Design review of an antibody Fv against a Bifidobacterium HTH cro/C1-type domain-containing protein

Target sequence: MTNKQSMADRWIGATVSRLLKEDGYKYSDMARRMRMPYSTFSAKRHGRSPFSFPEIYAICLITGRDPAEFVPPKSHLRLLPKHPGK

Starting design: VH: QVQLVQSGAEVKETGESLNISCKVSGNKPNLGVISWVRQMPGNGLEWMGRIIALEGEINYRPSFQGHVTISADKSTSTAYLQWRSLKASDTAMYYCARHIVIMGSGYPSILGLEIWGQGTMVTVSS VL: EIVMTQSPLTLPVTPGAPASISCRSSQSLVDSDGDTLLDWYLQKPGQSPQLLIYLASNRASGVPDRFSGSGSGTDFTLKISRVEAEDVGVYYCMQSLEGLDFGQGTRLEIK

The predicted pose of the binder on its target:
């Protein structure tokens, strides 16, 4: 039904990717600071696995970015059906 | 790529106030975590305090608490070190420096000083 | 406050020879994650300090591999395998476990 990659995770990964580029951080350097294999960091940046909140907060401390910039818009959140069994 | 650019040298008299600045420049002007370090003439390095701009948290070495004020302006990506009343013993070189931050076990850790400003020489005569 | 004690305070070295600087802390620098929060810095004449080593043994970006750090707990060593003229300056160890405390510095001189 849904793939293994959520719309929210893809949006967050894309946001990390964009903001690091704007801020002049190499992805390899950020992976090292995150204590994360480069392939794992790449998977998270592309939304194949989620960033945890502590990971996002660490990125905020490193970059000075506000955590609110990583909150996905409502259009990227899946909603559960309102009426079970209908 | 990120640089810390400090305000220029100061020559002051005992009792005067002073505010020196440390501006983050380069691609992105995010402050991060900034410390101030004093080096008195002919002496070693002495940590004065730190500001975590994201959290608004300030930590002072106890001997400097109440003597100096550390602050930041996020809109200009500038950290400040301020004296209300200078003493002759405040004659020194003052550095700002940006901390390394890495991921610890479940939470980020603030480590040592990766990027240093060029220093601001402050001379206080009586 | 953690007292950081360096030795020697002055280190004259023949060019090309190895050098070793010792740093001792008044308490363990191992944090709850098992990381050792000990840095080494070099301040060349007339310059700002620069980071050489962090987490006791990790070289900072751009630092030549002739610099190495070792030690754990309270006893730490910075080694320079082959001293060059540009290595002249004052070396500081620093702890970042509780606040920051620097050692008193070791002046490396070419003789």
């Amino acid at each position: 039904m849904t793939n293994k990659q959520s719309m929210a995770d893809r949006w967050i990964g894309a946001t990390v990717s964009r903001l690091l580029k704007e801020d002049g951080y190499k992805y390899s350097d950020m992976a090292r600071r995150m204590r994360m294999p480069y392939s794992t960091f790449s998977a998270k940046r592309h939304g194949r696995s989620p960033f945890s909140f502590p990971e996002i907060y660490a990125i905020c401390l490193i970059t000075g970015r506000d955590p609110a910039e990583f909150v996905p818009p409502k259009s990227h959140l899946r909603l559960l059906p309102k009426h079970p069994g209908k | 790529q990120v640089q810390l650019v400090q305000s220029g040298a100061e020559v002051k008299e005992t009792g005067e106030s002073l505010n020196i600045s440390c501006k983050v420049s380069g691609n992105k002007p995010n402050l991060g975590v900034i410390s101030w370090v004093r080096q008195m003439p002919g002496n070693g390095l002495e940590w004065m305090g730190r500001i975590i701009a994201l959290e608004g948290e300030i930590n002072y070495r106890p001997s400097f608490q109440g003597h100096v004020t550390i602050s930041a302006d996020k809109s200009t990506s500038t950290a400040y070190l301020q004296w209300r009343s200078l003493k002759a013993s405040d004659t020194a070189m003052y550095y700002c420096a940006r901390h390394i931050v890495i991921m610890g076990s479940g939470y980020p850790s603030i480590l040592g000083l990766e990027i240093w400003g060029q220093g601001t020489m402050v001379t206080v005569s009586s | 406050e953690i007292v950081m004690t360096q030795s020697p305070l002055t280190l004259p070295v023949t060019p090309g020879a190895p050098a070793s600087i010792s740093c001792r802390s008044s308490q363990s620098l191992v944090d709850s994650d098992g990381d050792t929060l000990l840095d080494w810095y070099l301040q060349k004449p007339g310059q700002s300090p620069q980071l050489l080593i962090y987490l006791a043994s990790n070289r900072a970006s751009g630092v030549p591999d002739r610099f190495s750090g070792s030690g754990s707990g309270t006893d730490f060593t910075l080694k320079i395998s082959r001293v060059e003229a540009e290595d002249v300056g004052v070396y500081y160890c620093m702890q970042s476990l509780e606040g920051l405390d620097f050692g008193q510095g070791t002046r490396l001189e070419i003789k």

The site combined target helix residues, including R33, M34, Y57, L61 and I62, with loop residues such as R35 and G64. In the starting design, VH L54 and VH P108 lay against the largely hydrophobic surface around Y57 and L61, while VH E114 and VL D35 formed salt bridges with R33 and R35. All structures and outcomes here were computed, and none was measured.

Numbering is sequential along each chain. Binder residues are marked VH or VL, and unmarked residues are the target's. Each step was built on the current lead and compared with it.

1. With VL D35Y + VL L55I, recognition of the target was predicted to deteriorate. In CDR-L1, the tyrosine hydrogen-bonded to R35 and rested against it, but could not make the aspartate's salt bridge. The CDR-L2 isoleucine lost the leucine's faint touch on R35. The missing charge may have been the greater cost.

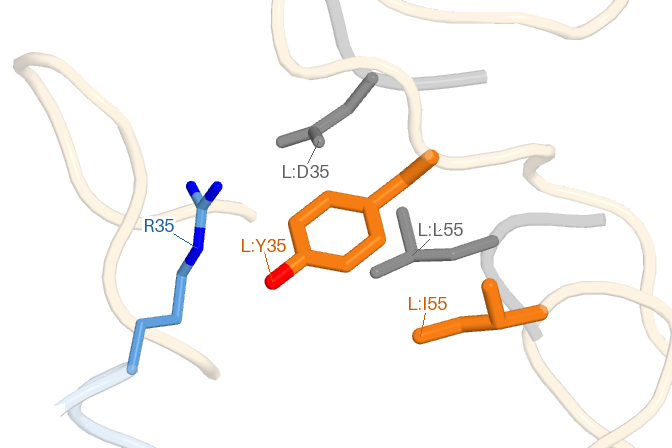
VL D35Y + VL L55I beside target R35, with old side chains gray, new ones orange and target residues blue. Throughout, dashed lines are the polar contacts of just the one model drawn; the discussion ignores those that don't recur across predictions.

2. Once VH E55I + VH P108W was introduced, the Fv became a weaker binder in the model. No reliable pose emerged. The CDR-H2 glutamate had hydrogen-bonded to Y57, which an isoleucine side chain cannot do. The CDR-H3 proline had fitted against Y57, A58 and L61, where tryptophan may have been too bulky.

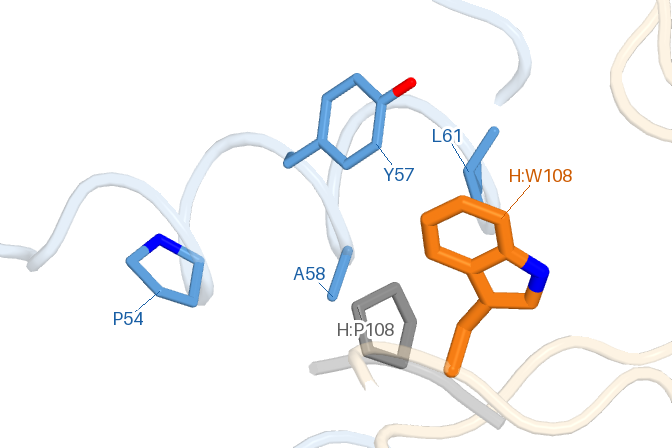
VH P108W with target P54, Y57, A58 and L61.

3. For VH L54R + VL L55R, the predicted binding outlook was strongly negative. The complex could not be modelled with confidence. The VH leucine in CDR-H2 had nestled among Y57, C60, L61 and P67, an unlikely home for a charge. The VL arginine may also have been repelled by R35.

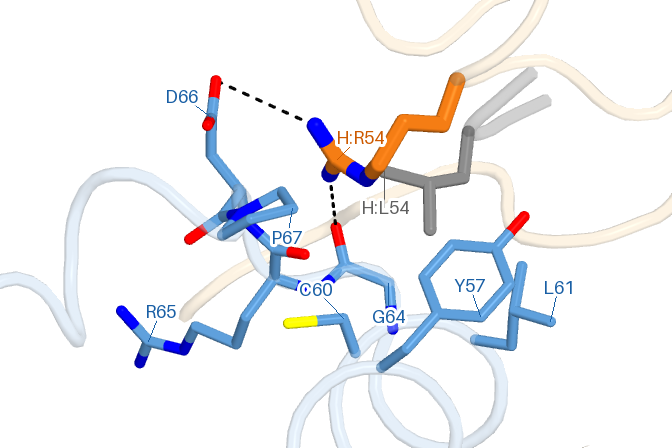
VH L54R with target Y57, C60, L61 and P67.

4. Here VL L55F kept predicted binding about steady. Phenylalanine only grazed R35, as leucine had, so the ring apparently found nothing more to grip. The starting design remained the current lead.

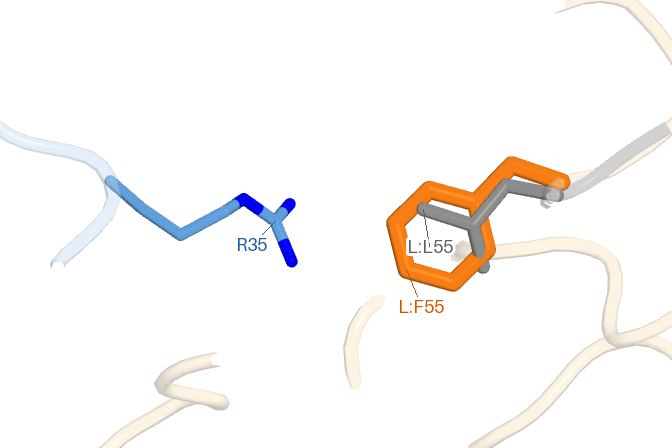
VL L55F beside target R35.

5. The modelled interaction between the target and the VH I102V + VH M103E + VH Y107A variant suffered badly. Its placement was uncertain. Of these CDR-H3 residues, the isoleucine had lain along R33 and R35, and the tyrosine had made no lasting contact. The methionine had rested on M34, P54 and target E55, so a glutamate there may have met both nonpolar surface and a like charge.

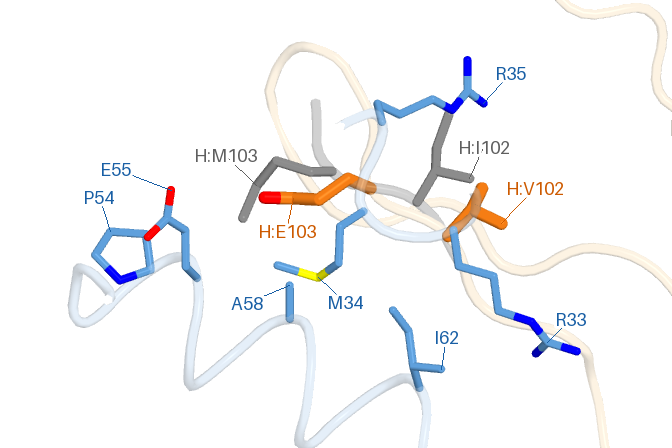
VH M103E + VH I102V with target R33, M34, R35, P54 and E55.

6. With VH Y107F + VH E114N + VL D35N, recognition was expected to deteriorate. The phenylalanine gained contact with Y57, but the neutral asparagines gave up the salt bridges to R33 and R35. Those losses probably outweighed the new packing.

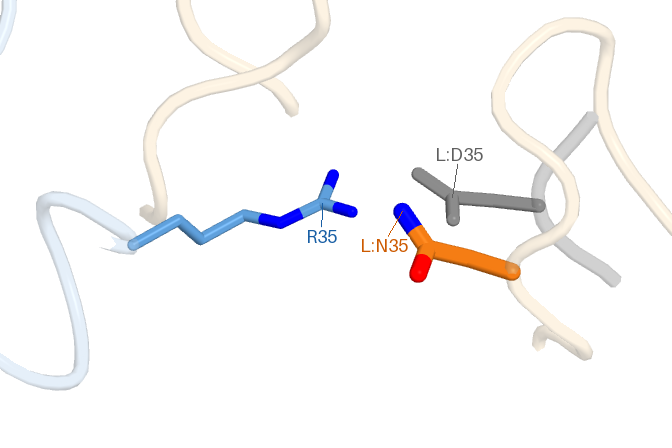
VL D35N beside target R35.

7. Once VH G106T was introduced, the Fv became a tighter binder in the model and the current lead. The contacts did not explain this, since glycine and threonine both merely brushed P54. Threonine may have steadied CDR-H3 by restricting its backbone.

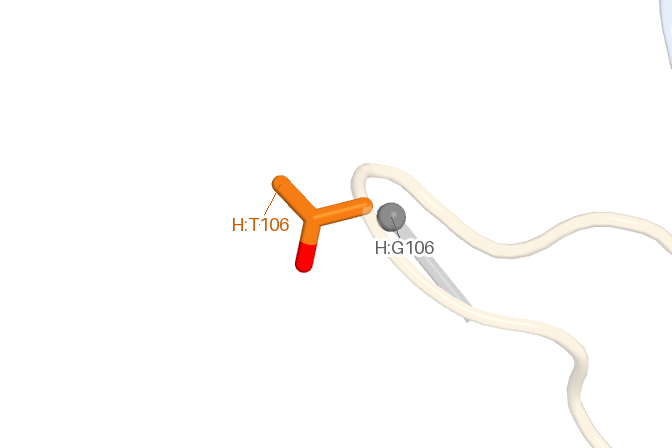
VH G106T, with no target residue near enough to be drawn.

8. For VH I100Y + VH P108Y, the predicted outlook was strongly negative. In CDR-H3, VH Y100 leaned on R33, which isoleucine had hardly reached. VH Y108 kept the proline's contact with L61 but lost Y57 and A58. As in step 2, a large ring may have fitted this surface poorly.

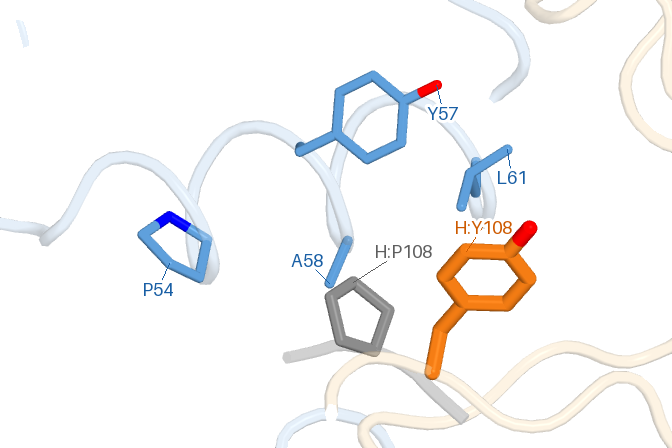
VH P108Y with target P54, Y57, A58 and L61.

9. Here VH L54W + VH T106L lowered predicted binding. Tryptophan retained Y57, L61 and P67 but lost C60, and neighbouring VH E55 came away from Y57, suggesting that the ring disturbed CDR-H2. VH L106, like threonine, only skimmed P54. A new salt bridge from VH K74 to D66 did not make up the difference.

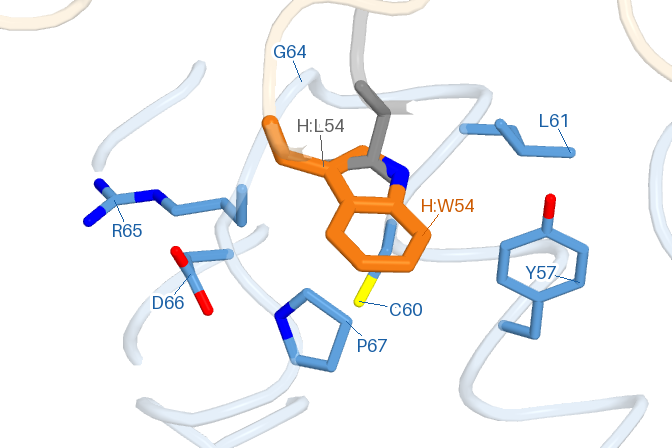
VH L54W with target Y57, C60, L61, D66 and P67.

10. The modelled interaction between the target and the VH L54Y + VH I100N + VL L55Y variant suffered. VH Y54 kept the leucine's partners and added D66, while VH N100 and VL Y55 made new hydrogen bonds to R33 and R35. VH E55 no longer rested on Y57, nor VH N30 on T63, but the contacts gave no clear reason for the decline.

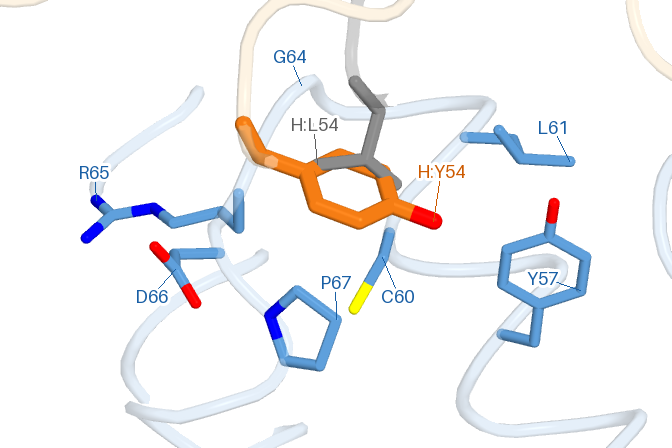
VH L54Y with target Y57, C60, L61, D66 and P67.

11. With VH N30T + VH P108Y + VH E114Q, recognition was predicted to deteriorate sharply. The model settled on no dependable pose. The swaps removed a CDR-H1 asparagine that had hydrogen-bonded to the T63 backbone, the proline against L61, and the charge paired with R33. Any of them could have contributed.

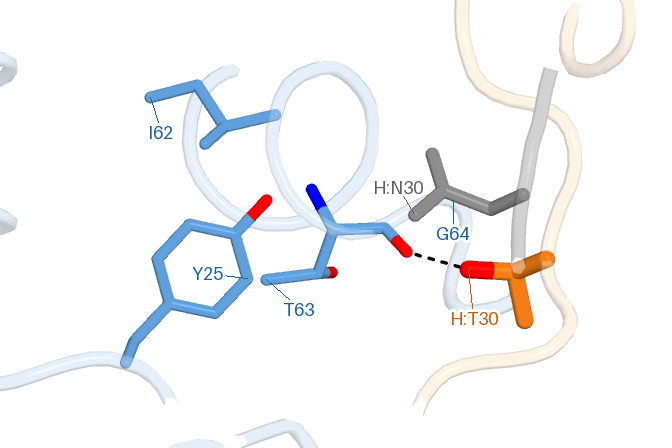
VH N30T with target Y25, I62, T63 and G64.

12. Once VH N30E + VH V101T was introduced, the Fv became a much weaker binder in the model. Its pose was again unreliable. Threonine put a hydroxyl where the CDR-H3 valine had met nonpolar L61 and I62. Glutamate replaced the asparagine at T63 and G64, and may have been repelled by D23.

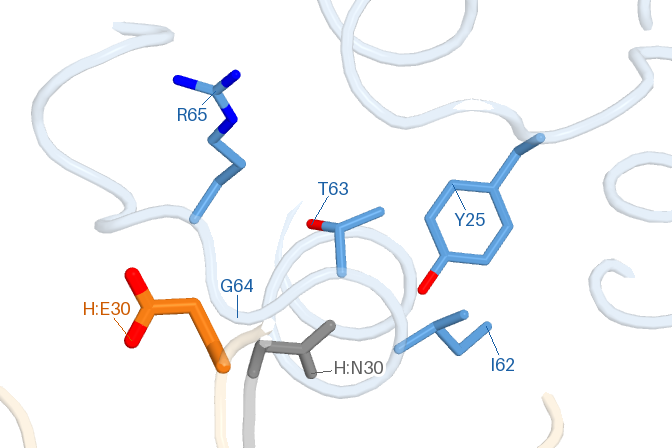
VH N30E, laid onto the earlier design's pose, with target I62, T63, G64 and R65.

13. For VH N30R + VH E57K + VH S105K, the predicted outlook was positive, and the variant became the current lead. Arginine traded the hydrogen bond to T63 for a salt bridge with D23 and lay against G64 and R65, despite the latter's like charge. VH N27 gained a hydrogen bond to the E22 backbone. Positions VH 57 in CDR-H2 and VH 105 in CDR-H3 made no steady contact before or after. The salt bridge was a plausible cause, though the arginine was never tested alone.

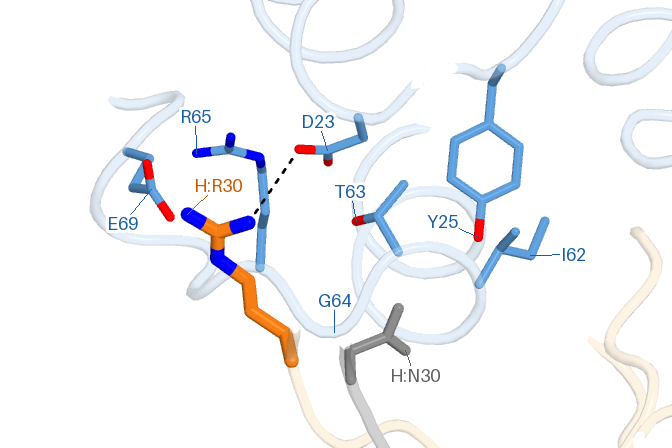
VH N30R with target D23, T63, G64 and R65.

14. Here VH I100L + VH I102V raised predicted binding, and both swaps joined the current lead. Leucine stayed at the fringe of R33, and valine still lay along R33 and R35. VH P108 gained contact with P54, so the pair may have let CDR-H3 settle differently.

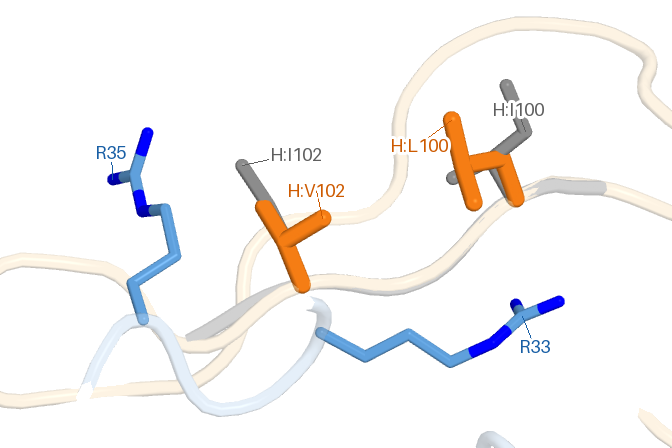
VH I102V + VH I100L beside target R33 and R35.

15. The modelled interaction between the target and the VL D31N + VL N58K variant was essentially unaffected. Neither the CDR-L1 nor the CDR-L2 position engaged the target before or after, which probably explained the indifference. VH L54 lost contact with P67, and the current lead was retained.

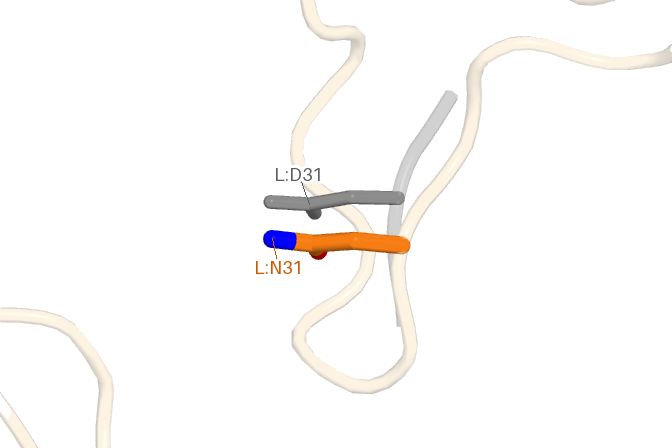
VL D31N, with no target residue near enough to be drawn.

16. With VH V102I + VH M103L, recognition was predicted to deteriorate. The restored isoleucine touched R33 and R35 as valine had. Leucine kept the methionine's backbone hydrogen bonds to those arginines and its contact with M34, but exchanged P54 and target E55 for A58. VH P108 also shifted from P54 to Y57. Methionine's longer reach may have mattered, although the partial reversal of step 14 could also have contributed.

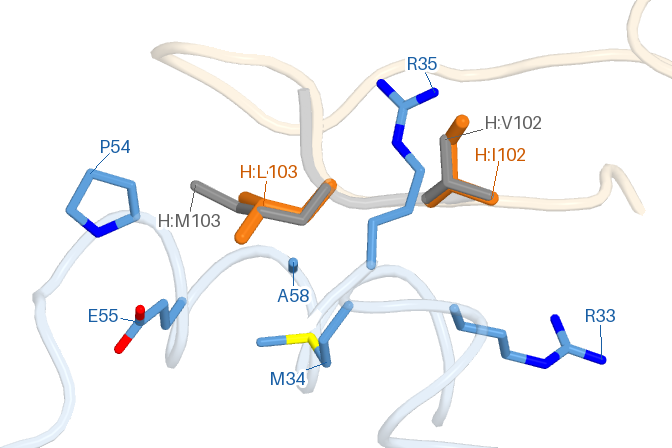
VH M103L + VH V102I with target R33, M34, R35, P54, E55 and A58.

17. Once VL Y54F was introduced, the Fv was modelled as neither a tighter nor a weaker binder. The framework tyrosine's marginal contact with R32 disappeared at no evident cost, and the swap was not carried forward.

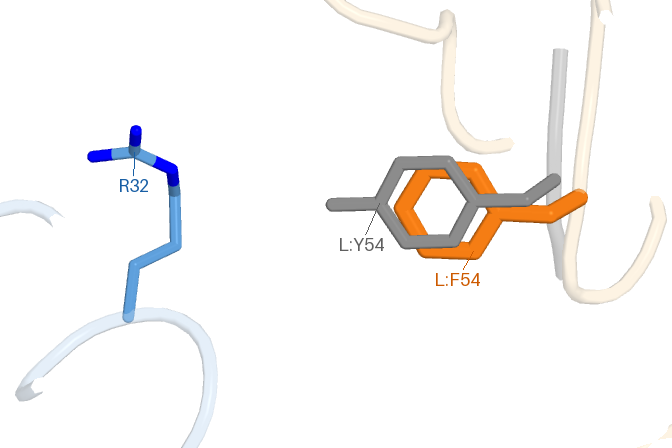
VL Y54F beside target R32.

The best design was that of step 14, carrying VH N30R + VH E57K + VH I100L + VH I102V + VH S105K + VH G106T with VL unchanged. It was predicted to bind far better than the start, with a confidently modelled interface.

Final design: VH: QVQLVQSGAEVKETGESLNISCKVSGNKPRLGVISWVRQMPGNGLEWMGRIIALEGKINYRPSFQGHVTISADKSTSTAYLQWRSLKASDTAMYYCARHLVVMGKTYPSILGLEIWGQGTMVTVSS VL: EIVMTQSPLTLPVTPGAPASISCRSSQSLVDSDGDTLLDWYLQKPGQSPQLLIYLASNRASGVPDRFSGSGSGTDFTLKISRVEAEDVGVYYCMQSLEGLDFGQGTRLEIK

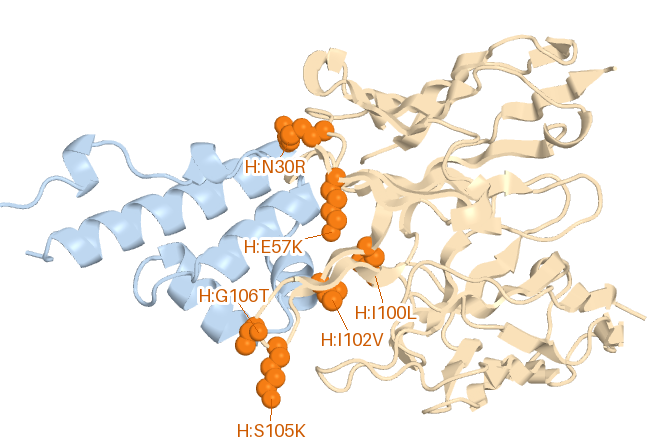
The whole final complex, with the target pale blue, the binder pale orange and side chains that differ from the start as orange spheres.

The predictions favored compact nonpolar side chains against the surface around target L61: leucine at VH 54, valine at VH 101 and proline at VH 108, with VH E55 hydrogen-bonding to Y57. They also favored methionine at VH 103, reaching M34 and P54 while its backbone bonded to R33 and R35, and valine at VH 102 alongside leucine at VH 100. Threonine at VH 106 was the only swap shown to help on its own.

Around this core, the predictions favored complementary charges: VH E114 for R33, VL D35 for R35, and VH K28 and VH R30 for E22 and D23. They disfavored variants with large rings at VH 54 or VH 108, charges at VH 54 or VH 103, polar replacements at VH 101, or neutral replacements for the acids facing R33 and R35. Each of those swaps came with others, so these cautions remain inferences.